Engineer: The target is an ArsR family transcriptional regulator from Verrucomicrobiota, possibly just one domain: MIRCTGKLSGICRPGRPRRITLPAWRSARAVDNPSQLFKAFADTTRLRILNLLAQRDHCVCEFQGILRLPQPTISRHLAYLRRSGLVQEARYGKWIMYSLAEPRNEVHAALLHCVRGCFPKIDFLQRDIERDKKTKPILCR

The starting design is a 78-residue minibinder: GILDRLLDGRMSREEFLRLNGEEFAGNPEYRALAEEYERIQDRYIEEEDPARIRRLERRQLVVHERMAEIQEEIFRAQ

Computed backbone of the complex, before any changes:
């Protein structure tokens, strides 16, 4: 039996699978340019998304419930993070699951380390994590 | 669906990764749709006109639904 809540670690582990690869023509990303990488972080909603993905993979509707933001707003931020190379998606039929992308360079890796180690200690991000723990994953309907 | 089969153990992660790299990506229609999806995403980020945003969202939904159908068709053929 597989769940995304941490009971089943194989699917929901943070920062893990490259199960769906982006086309090769999209290899140049914001993570390859430090200035663009920091710009991708310079938004409160994107920090909240990255923090939750450090805990486990999420679908867009889970973000809507936890962040209390409209789905179009969340979808545009996810699109931005995907284009930047910080986030990746895996398509399971109609379901799209988002995860942290594997680091491509040392600056990217250092920022992911910060996301995993420092973000949970920030008050508003910690509250998002607590709300996430109380939310039944959509996969368990 | 595919997610249900992963969750109840009827499909392994390794099997899904094989399908993703071989069957889904090897399907010409799926590959073309995936390329269109990426182009829509790029335009979606930059677009400011609400009417054009709505058109991009509508096309994205059509592309998404067809990609999902192809995945299910290929999976059922396994």
């Amino acid at each position: 039996m597989i769940r995304c809540t941490g009971k089943l670690s194989g699917i929901c582990r943070p920062g893990r699978p490259r199960r769906i690869t982006l086309p090769a023509w999209r290899s140049a990303r914001a993570v390859d340019n430090p200035s663009q990488l920091f710009k991708a972080f310079a938004d409160t909603t994107r920090l909240r998304i990255l923090n939750l993905l450090a805990q486990r993979d999420h679908c867009v509707c889970e973000f809507q419930g936890i962040l209390r933001l409209p789905q179009p707003t969340i979808s545009r931020h996810l699109a931005y993070l995907r284009r930047s190379g910080l986030v990746q998606e895996a398509r399971y039929g109609k379901w799209i699951m988002y995860s942290l992308a594997e680091p491509r360079n040392e600056v990217h890796a250092a920022l992911l380390h910060c996301v995993r180690g420092c973000f949970p200690k920030i008050d508003f991000l910690q509250r998002d994590i607590e709300r996430d723990k109380k939310t039944k994953p959509i996969l368990c309907r | 669906g595919i997610l249900d089969r992963l969750l109840d153990g009827r499909m392994s992660r390794e099997e899904f990764l094989r399908l993703n790299g071989e069957e889904f990506a090897g399907n010409p229609e799926y590959r073309a749709l995936a390329e269109e999806y990426e182009r829509i995403q790029d335009r979606y980020i930059e677009e400011e006109d609400p009417a054009r945003i709505r058109r991009l969202e509508r096309r994205q939904l059509v592309v998404h639904e067809r990609m999902a159908e192809i995945q299910e068709e290929i999976f059922r053929a396994q």

How does it sit?

Analyst: All structures and outcomes here are predictions, with no experimental test behind them. The binder's first two helices gather I2, L3, L6 and F16 around target Y92. Helix 3 sets Y44 and I45 against the target helix running through S75 to R83, while helix 4 meets the strand and loop around target R91 to I96. Each trial is compared with the reference, the best design so far.

Engineer: What happens with L17N and Y37W in the binder?

Analyst: The pair underperforms badly in silico, with no reliable pose. In helix 2, L17 lies against target R19; in helix 3, Y37 hydrogen-bonds to target E89. Either a polar asparagine or a bulkier ring could be responsible.

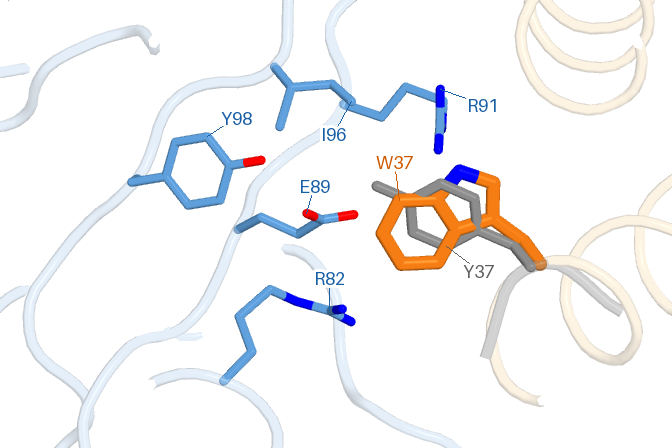
Y37W laid onto the earlier pose near target E89, R91 and I96, with the old side chain gray, the new one orange and target residues blue. In every panel, a dashed line is a polar contact in that particular model; the description keeps to bonds found in a majority of the models.

Engineer: And L7R with E57Y?

Analyst: Predicted affinity rises, making this the reference. In helix 1, L7 only grazes the target, whereas R7 rests on L139 and hydrogen-bonds to the backbone of R141. In helix 4, E57 hardly reaches target P72, but Y57 packs against Q71, P72 and S75 and hydrogen-bonds to Q71. Both swaps plausibly help by turning marginal positions into real contacts.

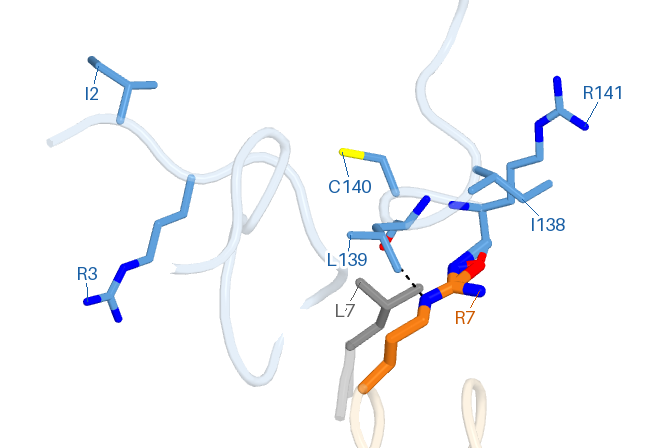
L7R beside target I138, L139, C140 and R141.

Engineer: What about Y37W together with Q71M in the binder?

Analyst: That scores above the reference, and both swaps carry forward. W37 keeps the hydrogen bond to target E89 and spreads its larger ring onto R91 and I96. M71, in helix 4, gives up glutamine's bonds to the backbone of target R91 and G93 but still leans on R91. Added packing may outweigh that loss. Tryptophan's fit here casts suspicion on L17N earlier, though the background differs.

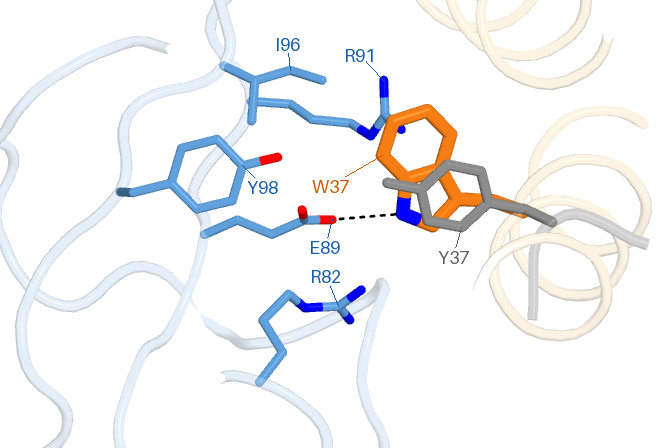
Y37W among target E89, R91 and I96.

Engineer: How do I2E and E38V fare?

Analyst: They are predicted to be strongly deleterious, and no dependable pose emerges. I2 covers target Y92 and G93, while E38 in helix 3 forms salt bridges with R26 and R82. Charging a hydrophobic contact and removing a paired charge could each be costly.

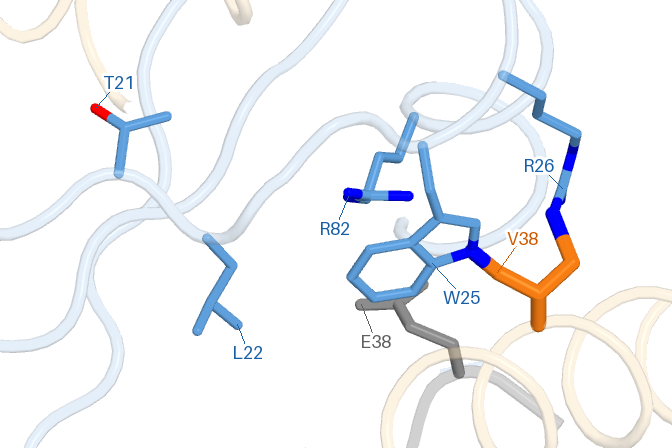
E38V near target L22, R26 and R82.

Engineer: Q41N with E48I?

Analyst: The pair is predicted to be neutral, so the reference stays. In helix 3, N41 touches target A79 just as glutamine does. Loop residue E48 only brushes target R76, and isoleucine finds no lasting partner, so little appears to be at stake.

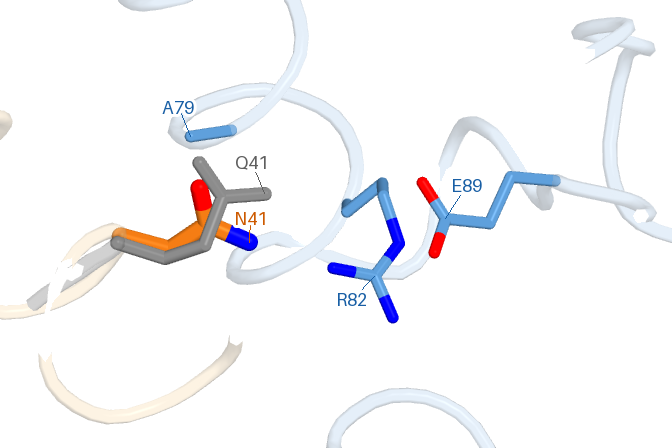
Q41N near target A79 and R82.

Engineer: What do R13A and H64N do?

Analyst: This variant outperforms the reference in silico and replaces it. R13 in helix 2 skims target G10 and R16, and alanine makes no stable contact. In helix 4, N64 preserves histidine's hydrogen bonds to target R91 and the K94 backbone, while losing touch with I96. The pose shifts, and the contacts don't explain the gain.

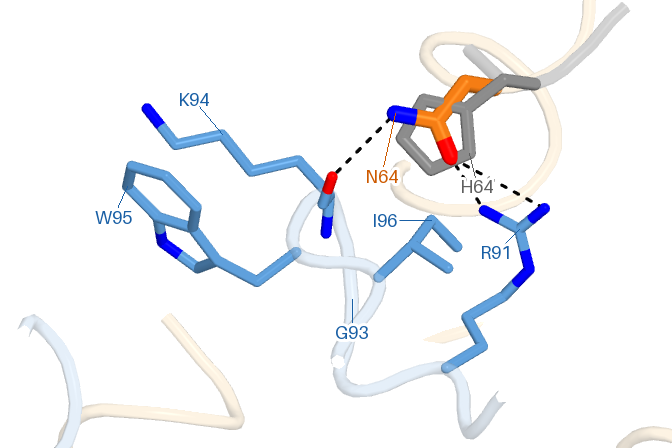
H64N beside target R91, K94 and I96.

Engineer: Suppose the binder takes R7L and Y57E.

Analyst: Predicted affinity falls sharply, leaving no credible pose. Leucine cannot make R7's side-chain hydrogen bonds to the backbone of target I138 and R141, and glutamate lacks the ring Y57 lays over P72. This reverses an earlier gain, supporting the pair without separating their contributions.

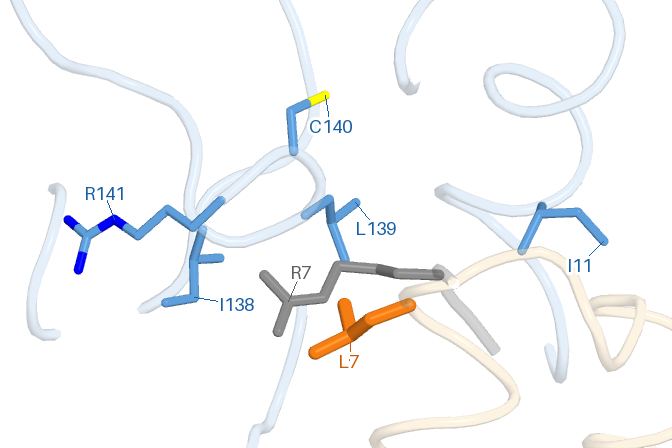
R7L laid onto the earlier pose near target I138, L139 and R141.

Engineer: F16L and R54E?

Analyst: They score far below the reference, without a trustworthy pose. F16 sits against target Y92, and R54 in helix 4 against P72. Losing the aromatic ring may loosen the cluster around Y92, but the charge reversal could matter too.

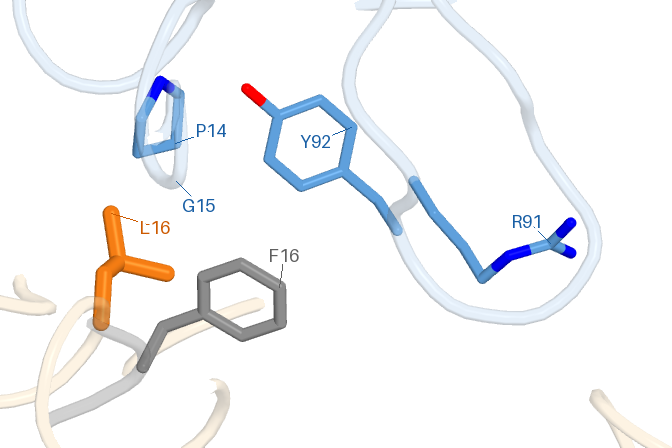
F16L laid onto the earlier pose near target R91 and Y92.

Engineer: What comes of N20A with Y57F?

Analyst: The variant underperforms heavily in silico, and its placement is uncertain. N20 in helix 2 has no persistent target contact in the reference, while phenylalanine removes the hydroxyl that lets Y57 hydrogen-bond to target Q71. That bond is the likelier explanation, although N20 might support the binder's own fold.

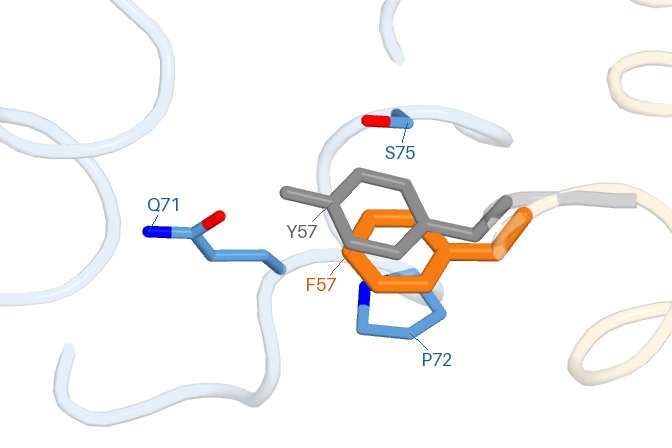
Y57F laid onto the earlier pose beside target Q71, P72 and S75.

Engineer: And I45E with Y57W?

Analyst: Predicted affinity falls steeply, with no convincing pose. I45 nestles against target Y80 and R83, where a carboxylate may pack poorly despite the nearby arginine. Tryptophan at 57 is larger than tyrosine and places its hydrogen-bond donor differently. Either could disrupt the fit.

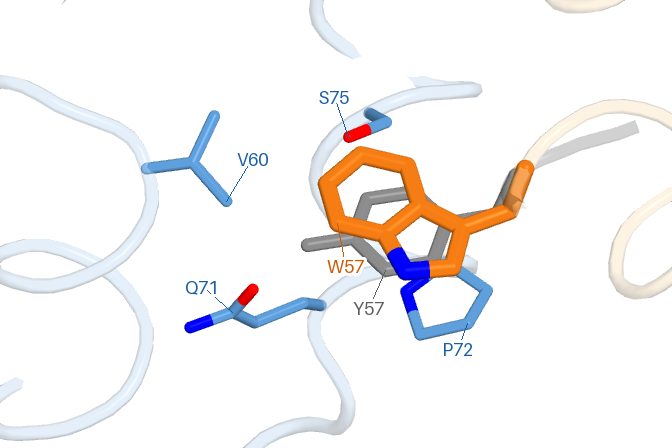
Y57W laid onto the earlier pose near target Q71, P72 and S75.

Engineer: How about I2L and I45V?

Analyst: The design scores below the reference. L2 loses isoleucine's hold on target Y92 and G93, and binder L3 also leaves Y92 as the pose shifts. V45 still meets target Y80 and R83 and adds A79. The loss therefore seems more likely to lie in helix 1, even though binder L17 now reaches Y92.

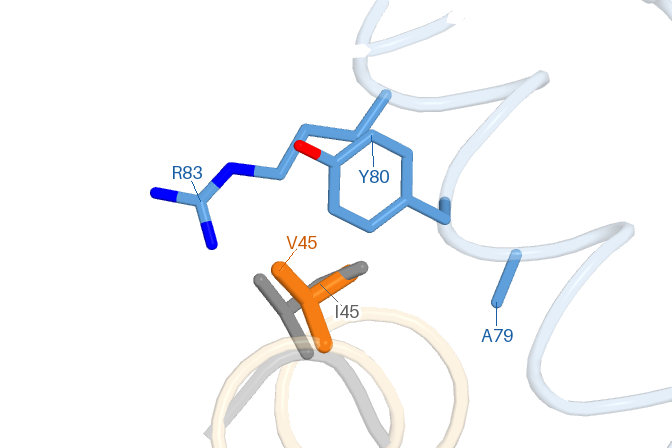
I45V beside target A79, Y80 and R83.

Engineer: Q41H with I45A?

Analyst: That combination is predicted to be deleterious. H41 packs against target A79 and R82, which glutamine scarcely touches in the reference, but A45 retains Y80 and loses R83. Binder E46 gains a salt bridge to R83, while binder I2 and N64 lose some packing. The new contacts apparently don't make up for those lost.

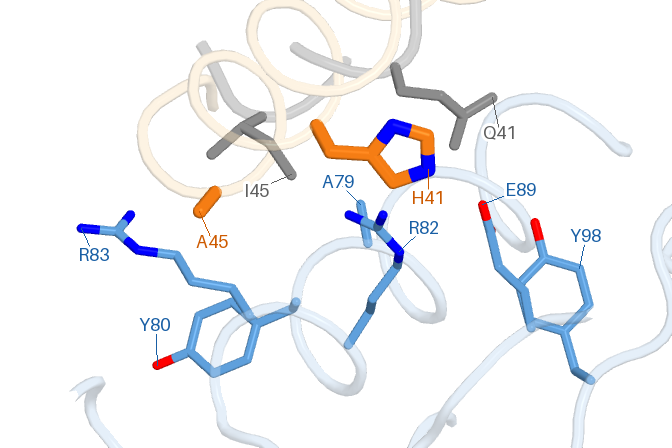
I45A and Q41H near target A79, Y80, R82 and R83.

Engineer: What follows from E47R and A68H?

Analyst: A large fall in predicted affinity, and no reliable pose. Loop residue E47 bonds to target R76 through its backbone, which arginine could also do, but it would bring like charges close. A68 in helix 4 sits against target G93 and K94, where histidine may lack room.

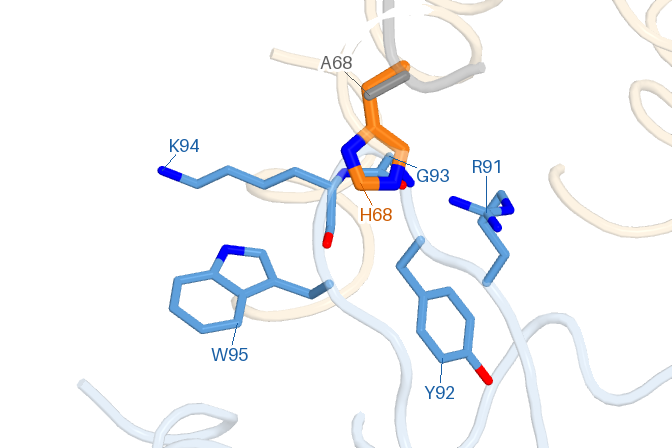
A68H laid onto the earlier pose beside target G93 and K94.

Engineer: L3I with I53D?

Analyst: In silico it underperforms by a wide margin, with no settled pose. L3 fits among target Y92, W95 and L139, and isoleucine branches closer to the backbone, changing that shape. Aspartate replaces the hydrophobic surface that I53, in helix 4, presents to target P72 and R76. Both are plausible costs.

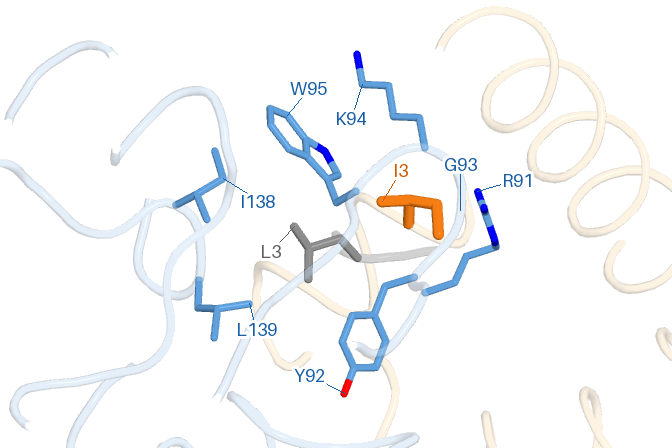
L3I laid onto the earlier pose near target Y92, W95 and L139.

Engineer: What about I45T and M71F?

Analyst: They are predicted to be highly deleterious, and the binder finds no clear placement. Threonine makes the contact with target Y80 and R83 smaller and more polar. A rigid phenyl ring may also fit target R91 and G93 less well than flexible methionine.

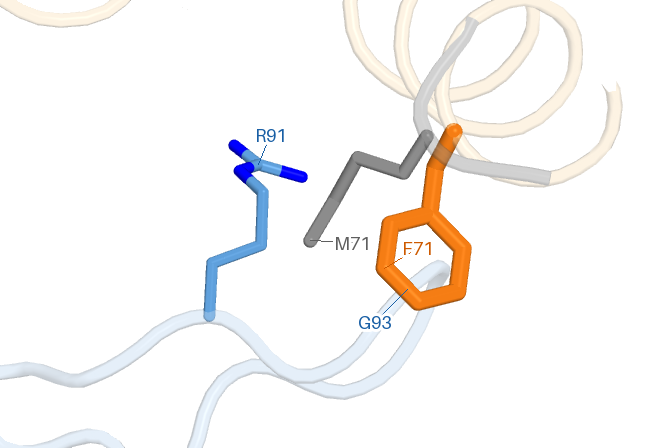
M71F laid onto the earlier pose beside target R91 and G93.

Engineer: And L3I with M67A?

Analyst: This scores far below the reference, in a shifted pose. I3 has no sustained target contact, and binder I2 comes away from target Y92 and G93. In helix 4, A67 barely reaches target R91, which methionine packs against. Both L3I variants fare poorly, suggesting leucine's shape matters, though neither isolates it.

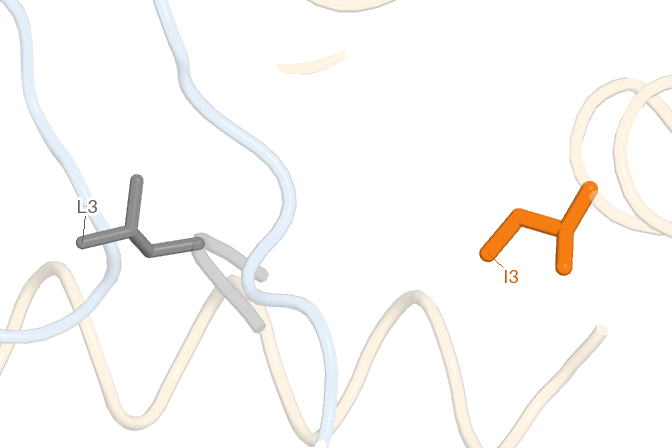
L3I with the old binder laid onto the new pose, where no target residue is close enough to draw.

Engineer: Which design comes out best overall?

Analyst: The one carrying L7R, R13A, Y37W, E57Y, H64N and Q71M. It scores far above the start, with a confidently predicted interface: GILDRLRDGRMSAEEFLRLNGEEFAGNPEYRALAEEWERIQDRYIEEEDPARIRRLYRRQLVVNERMAEIMEEIFRAQ

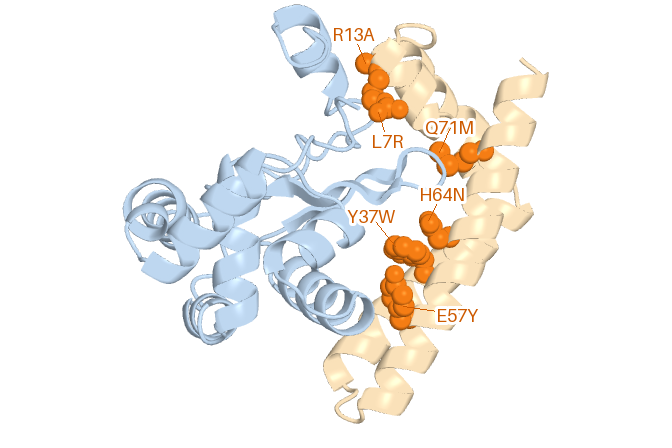
The final complex, with the target pale blue, the binder pale orange and side chains that differ from the start as orange spheres.

Engineer: So what does this target want from a binder?

Analyst: The predictions favor hydrophobic binder residues I2, L3, L6 and F16 around target Y92, with R7 donating hydrogen bonds to the target's C-terminal backbone. Along the target helix, they favor Y44, nonpolar I45 and I53, and Y57 with both its ring and hydroxyl. Near target E89 to I96, they favor a large aromatic at binder 37, a compact hydrogen-bonding residue at 64, flexible methionines at 67 and 71, and small A68. Binder E38 supplies an acid for target R82.

They disfavor putting charges at 2, 45 or 53, reshaping L2's original isoleucine or L3, shrinking 45 or 67, replacing Y57 and enlarging 68. Since the swaps come in pairs, each of these single-position preferences remains an inference.